# Minibinder substitutions against BadR

The target was the transcriptional activatory protein BadR from Pseudovibrio, possibly a single domain of it.

Target sequence: MTSQEVLMDPETTDDKSRVRLWLRLLRASRAIEGELRERLRTTFNVTLPRFDVMAALYREPDGMLMSQLSKYLMVSNGNVTGLIDRLTTDGLVQRTLRDGDRRTSVVLLTEAGRENFEIMAASHRAWVNELLSHFTTKESEVLAETLKVFASDWEGEAR

Starting binder: MSKKEKLYKELRKEYRKDEKEALKEYEEELAKGGVQDAIAAALFRRYEKIEDAYLDALEKIEEQ

Structure prediction before any mutation:
Amino acid sequence: MTSQEVLMDPETTDDKSRVRLWLRLLRASRAIEGELRERLRTTFNVTLPRFDVMAALYREPDGMLMSQLSKYLMVSNGNVTGLIDRLTTDGLVQRTLRDGDRRTSVVLLTEAGRENFEIMAASHRAWVNELLSHFTTKESEVLAETLKVFASDWEGEAR
Amino acid sequence: MSKKEKLYKELRKEYRKDEKEALKEYEEELAKGGVQDAIAAALFRRYEKIEDAYLDALEKIEEQ
Repeated sequence: MTSQEVLMDPETTDDKSRVRLWLRLLRASRAIEGELRERLRTTFNVTLPRFDVMAALYREPDGMLMSQLSKYLMVSNGNVTGLIDRLTTDGLVQRTLRDGDRRTSVVLLTEAGRENFEIMAASHRAWVNELLSHFTTKESEVLAETLKVFASDWEGEAR
Repeated sequence: MSKKEKLYKELRKEYRKDEKEALKEYEEELAKGGVQDAIAAALFRRYEKIEDAYLDALEKIEEQ
């Protein structure tokens, strides 16, 4: 089949089933994201911005400068200061001097902050499993791989 | 090339670089599993903010 023949084929260009698939995927992803956000709020009293700060610091055991956090999270310096102050008051983060450098101050998770984040992450995983429990593990693996390969084909670096 | 076209090209180049770095971080954490699943979710939200900033910058160029 040539490119010209494919472009003129109604089953290729007028298939309503692919549009329905797209809209079902969109609705499902919105519903899952909304439910996870609400469960973080009700179970842990944590907003997504505070959760995301903790996730960033969890990846950086040596800490991050306030300016690095602001740039990385794409949040204003004033807003990130407020998030850090709240987390510090809660005992979840602290400011400290970088080893051997008296002039450089970084923000990092306290031990309590690290433990708290690990509990939240375990709950997050459990919630995803519950929300998607209609799929077997094998079905989930196949679907996730299919979507990963598909997205890579048209969002790839060559485009 | 017009000034506006040059701005679009520069903006797109920076966006593609930022996008690639953000998606790489996301995929790396997703592959680790465990606690990193929740971290991957947070990294995906960061990737979405990069796209939002790009779209906002496009609108500003259009207003010129």

All structures were modelled, and all effects on binding were predicted from those models rather than measured.

## Trial 1: p.Glu25Asp, p.Ala42Glu, p.Arg45Gln

Together, these substitutions were predicted to impair binding severely. No reliable pose emerged. Originally, binder Glu25 paired with target Arg59 and hydrogen-bonded to Tyr72, while binder Ala42 and Arg45 met target Asp52. Adding an acid there while removing a salt bridge may have caused repulsion, though no substitution was isolated.

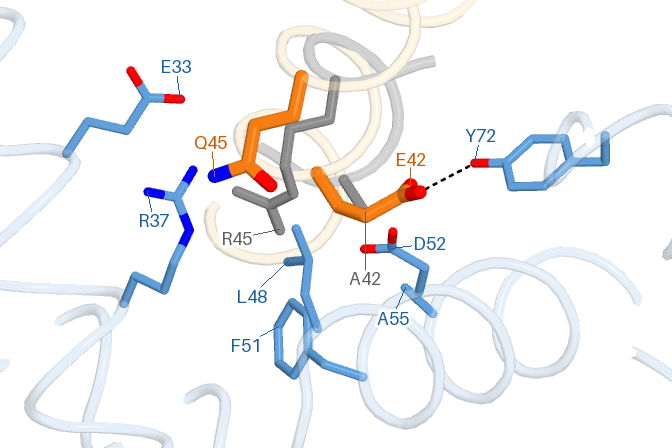
p.Ala42Glu and p.Arg45Gln near target Leu48 and Asp52, with old side chains gray, new ones orange and target residues blue. Throughout, dashed lines are the polar contacts of just the one model drawn; only those that persist from model to model count as bonds in the text.

## Trial 2: p.Glu25Trp

The calculation strongly disfavored this substitution. Tryptophan could not reproduce the first-helix glutamate's salt bridge to target Arg59, and its placement was uncertain. Losing that charge pair without compensation may have mattered, as may the added bulk.

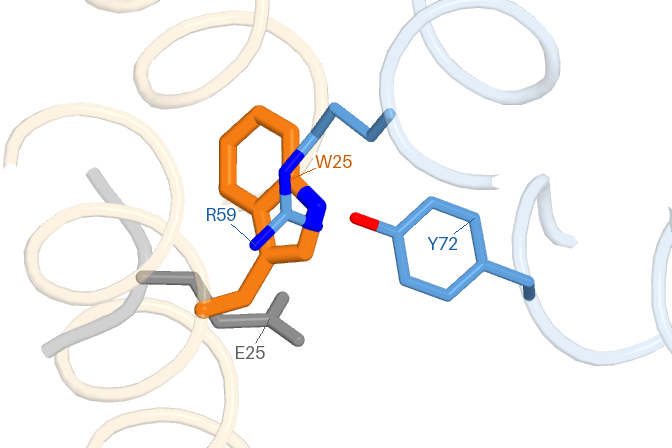
p.Glu25Trp laid onto the earlier pose, with target Arg59 and Tyr72.

## Trial 3: p.Lys20Arg

Predicted binding was essentially unchanged. Neither basic side chain at this first-helix position touched the target consistently, so the starting design remained the incumbent.

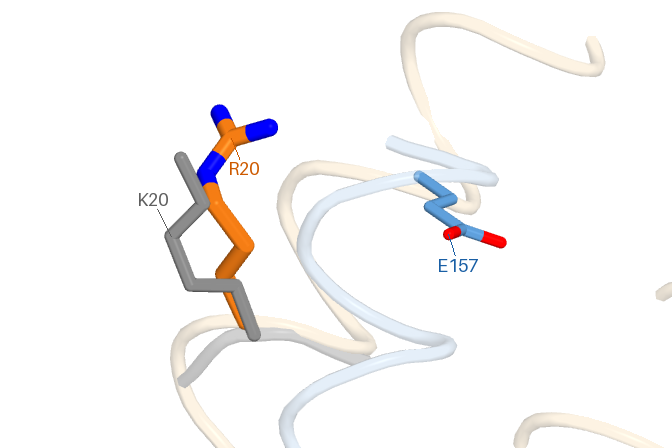
p.Lys20Arg with target Glu157.

## Trial 4: p.Leu43Phe

This substitution was predicted to weaken binding greatly. Leu43, in the binder's second helix, had rested against target Tyr72. The variant found no dependable pose, perhaps because a rigid ring crowded the site.

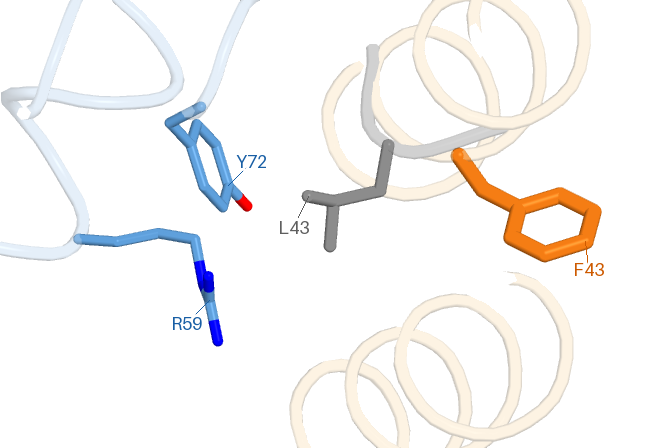
p.Leu43Phe laid onto the earlier pose, with target Arg59 and Tyr72.

## Trial 5: p.Lys20Tyr, p.Gly33Tyr, p.Glu48His

The combination was strongly disfavored by the calculation. Binder Lys20 and loop residue Gly33 had lacked stable contacts, and binder Glu48 had sat near the like-charged target Glu33. Those contacts did not explain why the pose became unreliable.

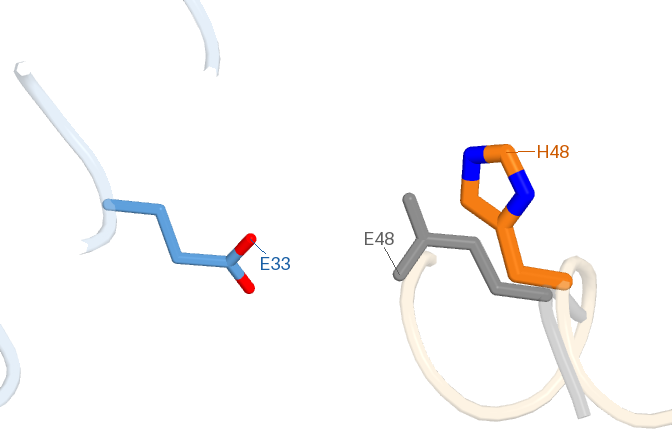
p.Glu48His with target Glu33.

## Trial 6: p.Arg46Asp

Aspartate here was predicted to impair binding. It still touched target Tyr72 from the second helix but lost arginine's hydrogen bond to that residue's backbone. Hydrogen bonds from binder Glu25 and Lys49 also disappeared, despite some new packing elsewhere. A short acid probably suited the target's backbone carbonyls poorly.

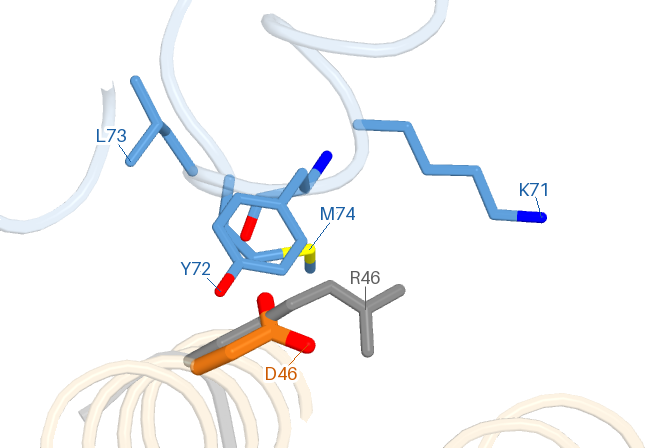
p.Arg46Asp with target Lys71, Tyr72, Leu73 and Met74.

## Trial 7: p.Glu29Arg

The calculation was indifferent to this charge reversal. On the first helix, a salt bridge with target Arg59 became a like-charge encounter, and several other contacts lapsed, while binder Arg45 gained packing on target Asp52. The bridge appeared dispensable.

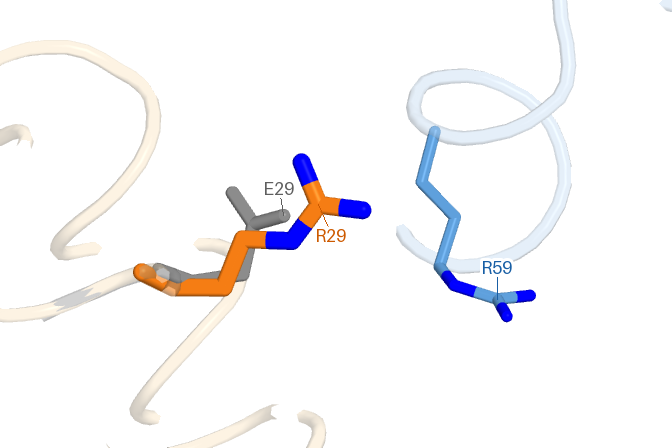
p.Glu29Arg with target Arg59.

## Trial 8: p.Val35Ser

Serine was predicted to weaken binding sharply. Binder Val35, early in the second helix, had nestled among target Tyr58, Phe117, Glu118 and Ala121. The variant could not be placed confidently, suggesting that this largely nonpolar patch needed more than a small polar side chain.

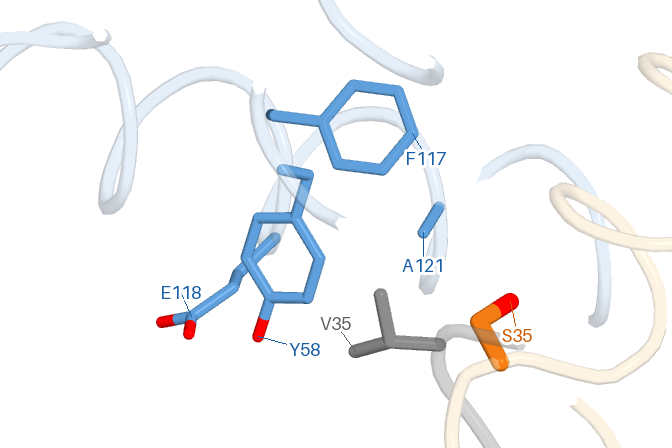
p.Val35Ser laid onto the earlier pose, with target Tyr58, Phe117, Glu118 and Ala121.

## Trial 9: p.Arg16Leu

This substitution left predicted binding about level. Leucine on the first helix packed against target Arg159, which arginine had only grazed, but the closer contact brought no evident benefit.

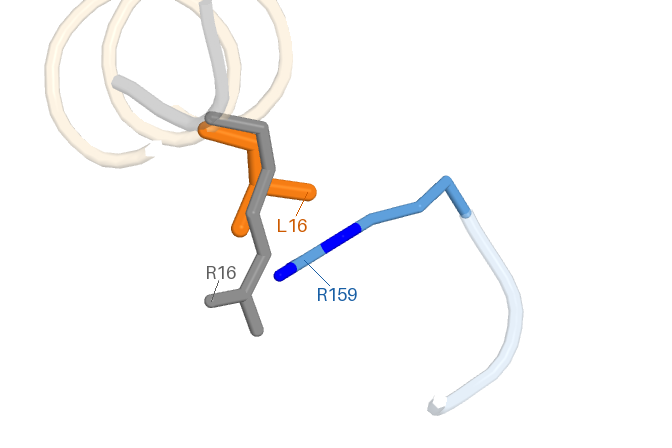
p.Arg16Leu with target Arg159.

## Trial 10: p.Arg45Ser

The calculation disfavored this substitution heavily. Binder Arg45 had lain against target Leu48 and formed a salt bridge with Asp52. Serine offered neither reach nor charge, which plausibly explained the uncertain pose and echoed the result with glutamine in trial 1.

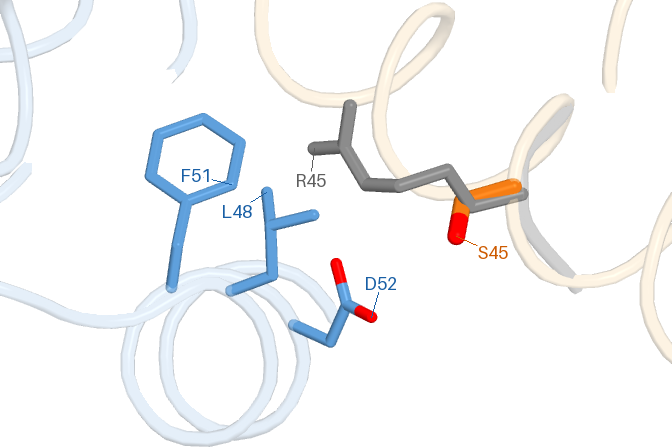
p.Arg45Ser with target Leu48, Phe51 and Asp52.

## Trial 11: p.Gly34Trp

Tryptophan in the binder's loop was predicted to impair binding. Where glycine had brushed target Arg125, it packed against Glu118 and Arg125, and the loop gained backbone hydrogen bonds to Arg125. However, binder Glu25 and Leu43 lost their contacts with target Tyr72, possibly the costlier change.

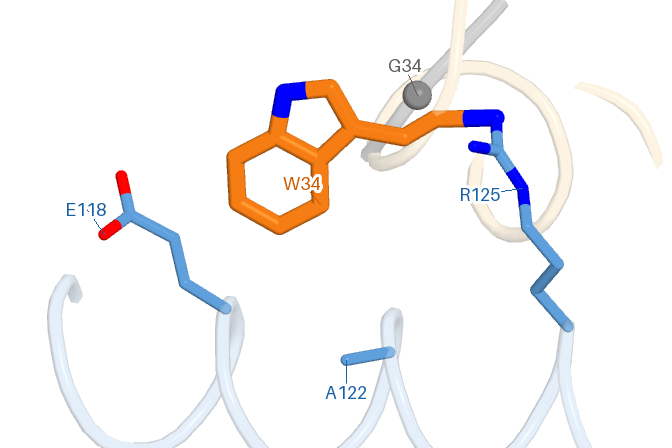
p.Gly34Trp with target Glu118, Ala122 and Arg125.

## Trial 12: p.Gly33Trp, p.Ile39Tyr, p.Ala41Ser

These substitutions were predicted to weaken binding greatly. Binder Ile39 had fitted against target Tyr58, Arg59 and Phe117, whereas binder Ala41 only skimmed target His124 and Gly33 had no lasting contact. No credible pose remained. Tyrosine may have overfilled its site, though the other substitutions could have contributed.

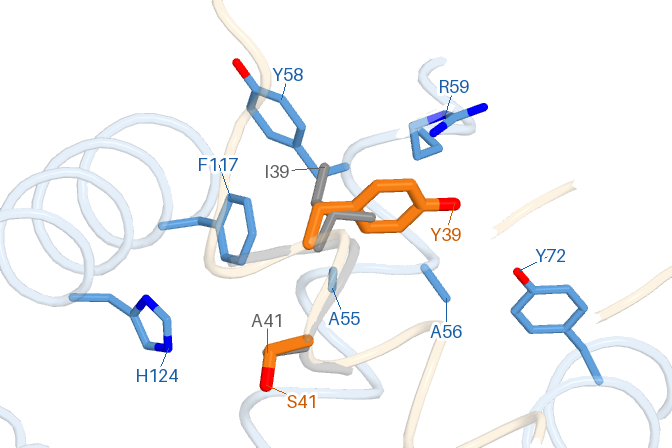
p.Ile39Tyr and p.Ala41Ser with target Tyr58, Arg59, Phe117 and His124.

## Trial 13: p.Ile39Val

Valine was predicted to improve binding, and this variant became the incumbent. The second-helix residue kept target Arg59 and Phe117 but lost Tyr58, and binder Ala38 lost target Phe51. Contacts alone did not explain the gain, although a smaller branched side chain may have seated more easily.

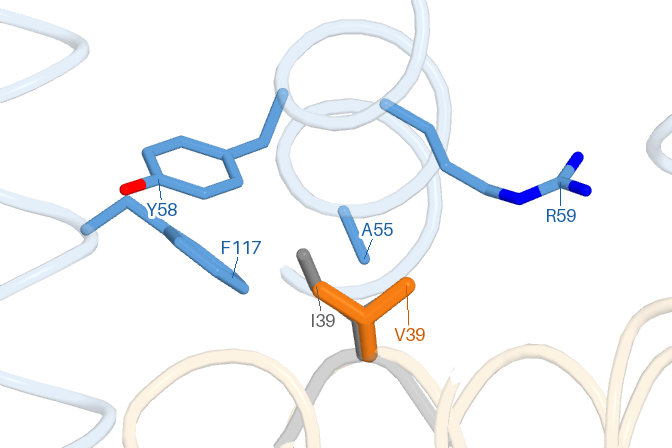
p.Ile39Val with target Ala55, Tyr58, Arg59 and Phe117.

## Trial 14: p.Glu25Phe, p.Leu43Asp, p.Arg46Tyr

The calculation favored this combination, and all three substitutions were carried forward. Binder Phe25 kept packing against target Arg59 but gave up glutamate's polar bonds. Binder Asp43 replaced leucine's packing with a salt bridge to Arg59 and hydrogen bonds to target Tyr72. Binder Tyr46 lost arginine's backbone hydrogen bond but lay against target Lys71 and Tyr72, and binder Asp18 gained a salt bridge to Lys71.

Binder Glu29 also lost its bridge, so Asp43 appeared to take over as the partner of target Arg59. That could explain why an aromatic residue at 25 was tolerated here, unlike in trial 2, though individual contributions were unresolved.

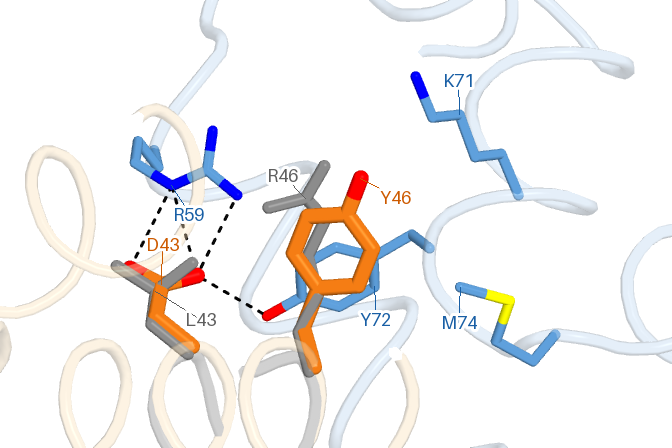
p.Leu43Asp and p.Arg46Tyr with target Arg59, Lys71, Tyr72 and Met74.

## Trial 15: p.Glu19Asp, p.Glu29Gln, p.Tyr46Glu

This set was predicted to impair binding severely. The pose shifted. Binder Asp19 lost glutamate's salt bridge to target Arg159, while Gln29 still touched target Arg59. Binder Glu46 kept target Tyr72 but lost Lys71, and binder Val39, Asp43 and Lys49 also shed contacts. As in trial 6, an acid at 46 was a plausible cause, though here it was not isolated.

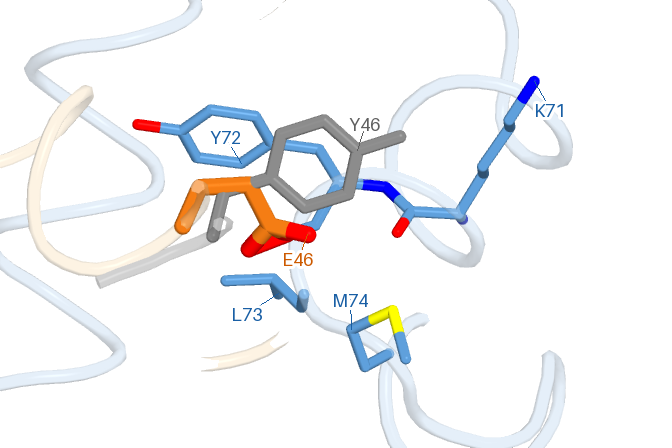
p.Tyr46Glu with target Lys71, Tyr72, Leu73 and Met74.

## Trial 16: p.Lys24Arg, p.Lys49Arg, p.Ile50Ala

Jointly, these substitutions were predicted to strengthen binding, giving a new incumbent. Binder Arg49 retained lysine's salt bridge to target Asp52 and its packing on Leu73 and Met74, and added hydrogen bonds to the Tyr72 and Leu73 backbone. Binder Ala50 largely withdrew from target Met74, position 24 stayed clear of the target, and binder Glu21 gained a bridge to target Lys71. Arginine's extra hydrogen-bond donors may have helped, but were not tested alone.

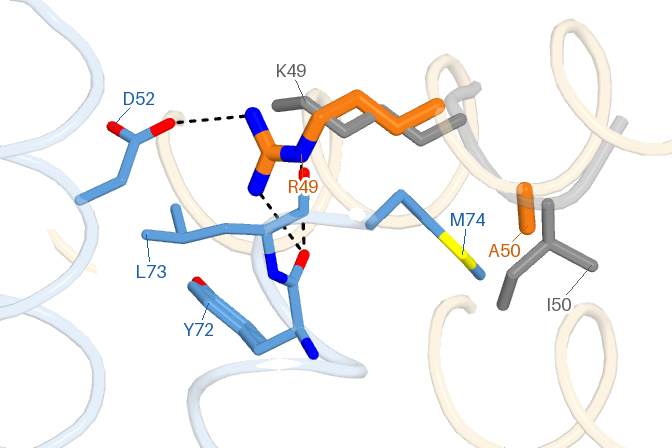
p.Lys49Arg and p.Ile50Ala with target Asp52, Tyr72, Leu73 and Met74.

## Trial 17: p.Glu19Arg

The substitution was favored by the calculation and retained. In the incumbent, first-helix Glu19 no longer held a steady target contact, whereas arginine packed against target Arg159. Despite the like charges, its long side chain may have supplied useful contact surface.

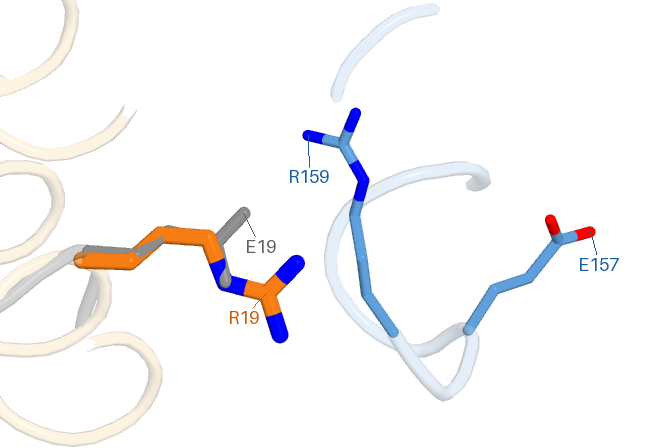
p.Glu19Arg with target Glu157 and Arg159.

## The final design

The overall best carried the substitutions from trials 13, 14, 16 and 17. Its modelled interface was confident, and it was predicted to bind far better than the starting design.

Final binder: MSKKEKLYKELRKEYRKDRKEALRFYEEELAKGGVQDAVAAADFRYYERAEDAYLDALEKIEEQ

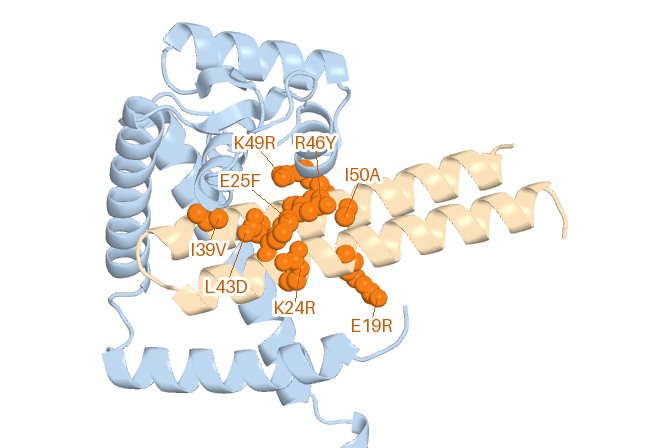
The final complex, with the target pale blue, the binder pale orange and side chains differing from the start as orange spheres.

## What the predictions favored against BadR

The binder's second helix carried most of the interface. The predictions favored compact nonpolar side chains at 35 and 39, where valines met the patch around target Tyr58 and Phe117. They also favored long, positive side chains at 45 and 49, with arginines paired to target Asp52.

Within combinations, the calculation preferred binder Asp43 bonding to target Arg59 and Tyr72, with Phe25 against Arg59 and Tyr46 against Lys71 and Tyr72. On the first helix, Asp18 and Glu21 paired with target Lys71, and arginine at 19 was favored beside target Arg159.

The predictions argued against serine at binder 35 or 45, acids at 46, phenylalanine at 43, and tryptophan at 34 or, in the starting design, at 25. Tyrosine at 39 and glutamate at 42 were suspect, but appeared only in combinations.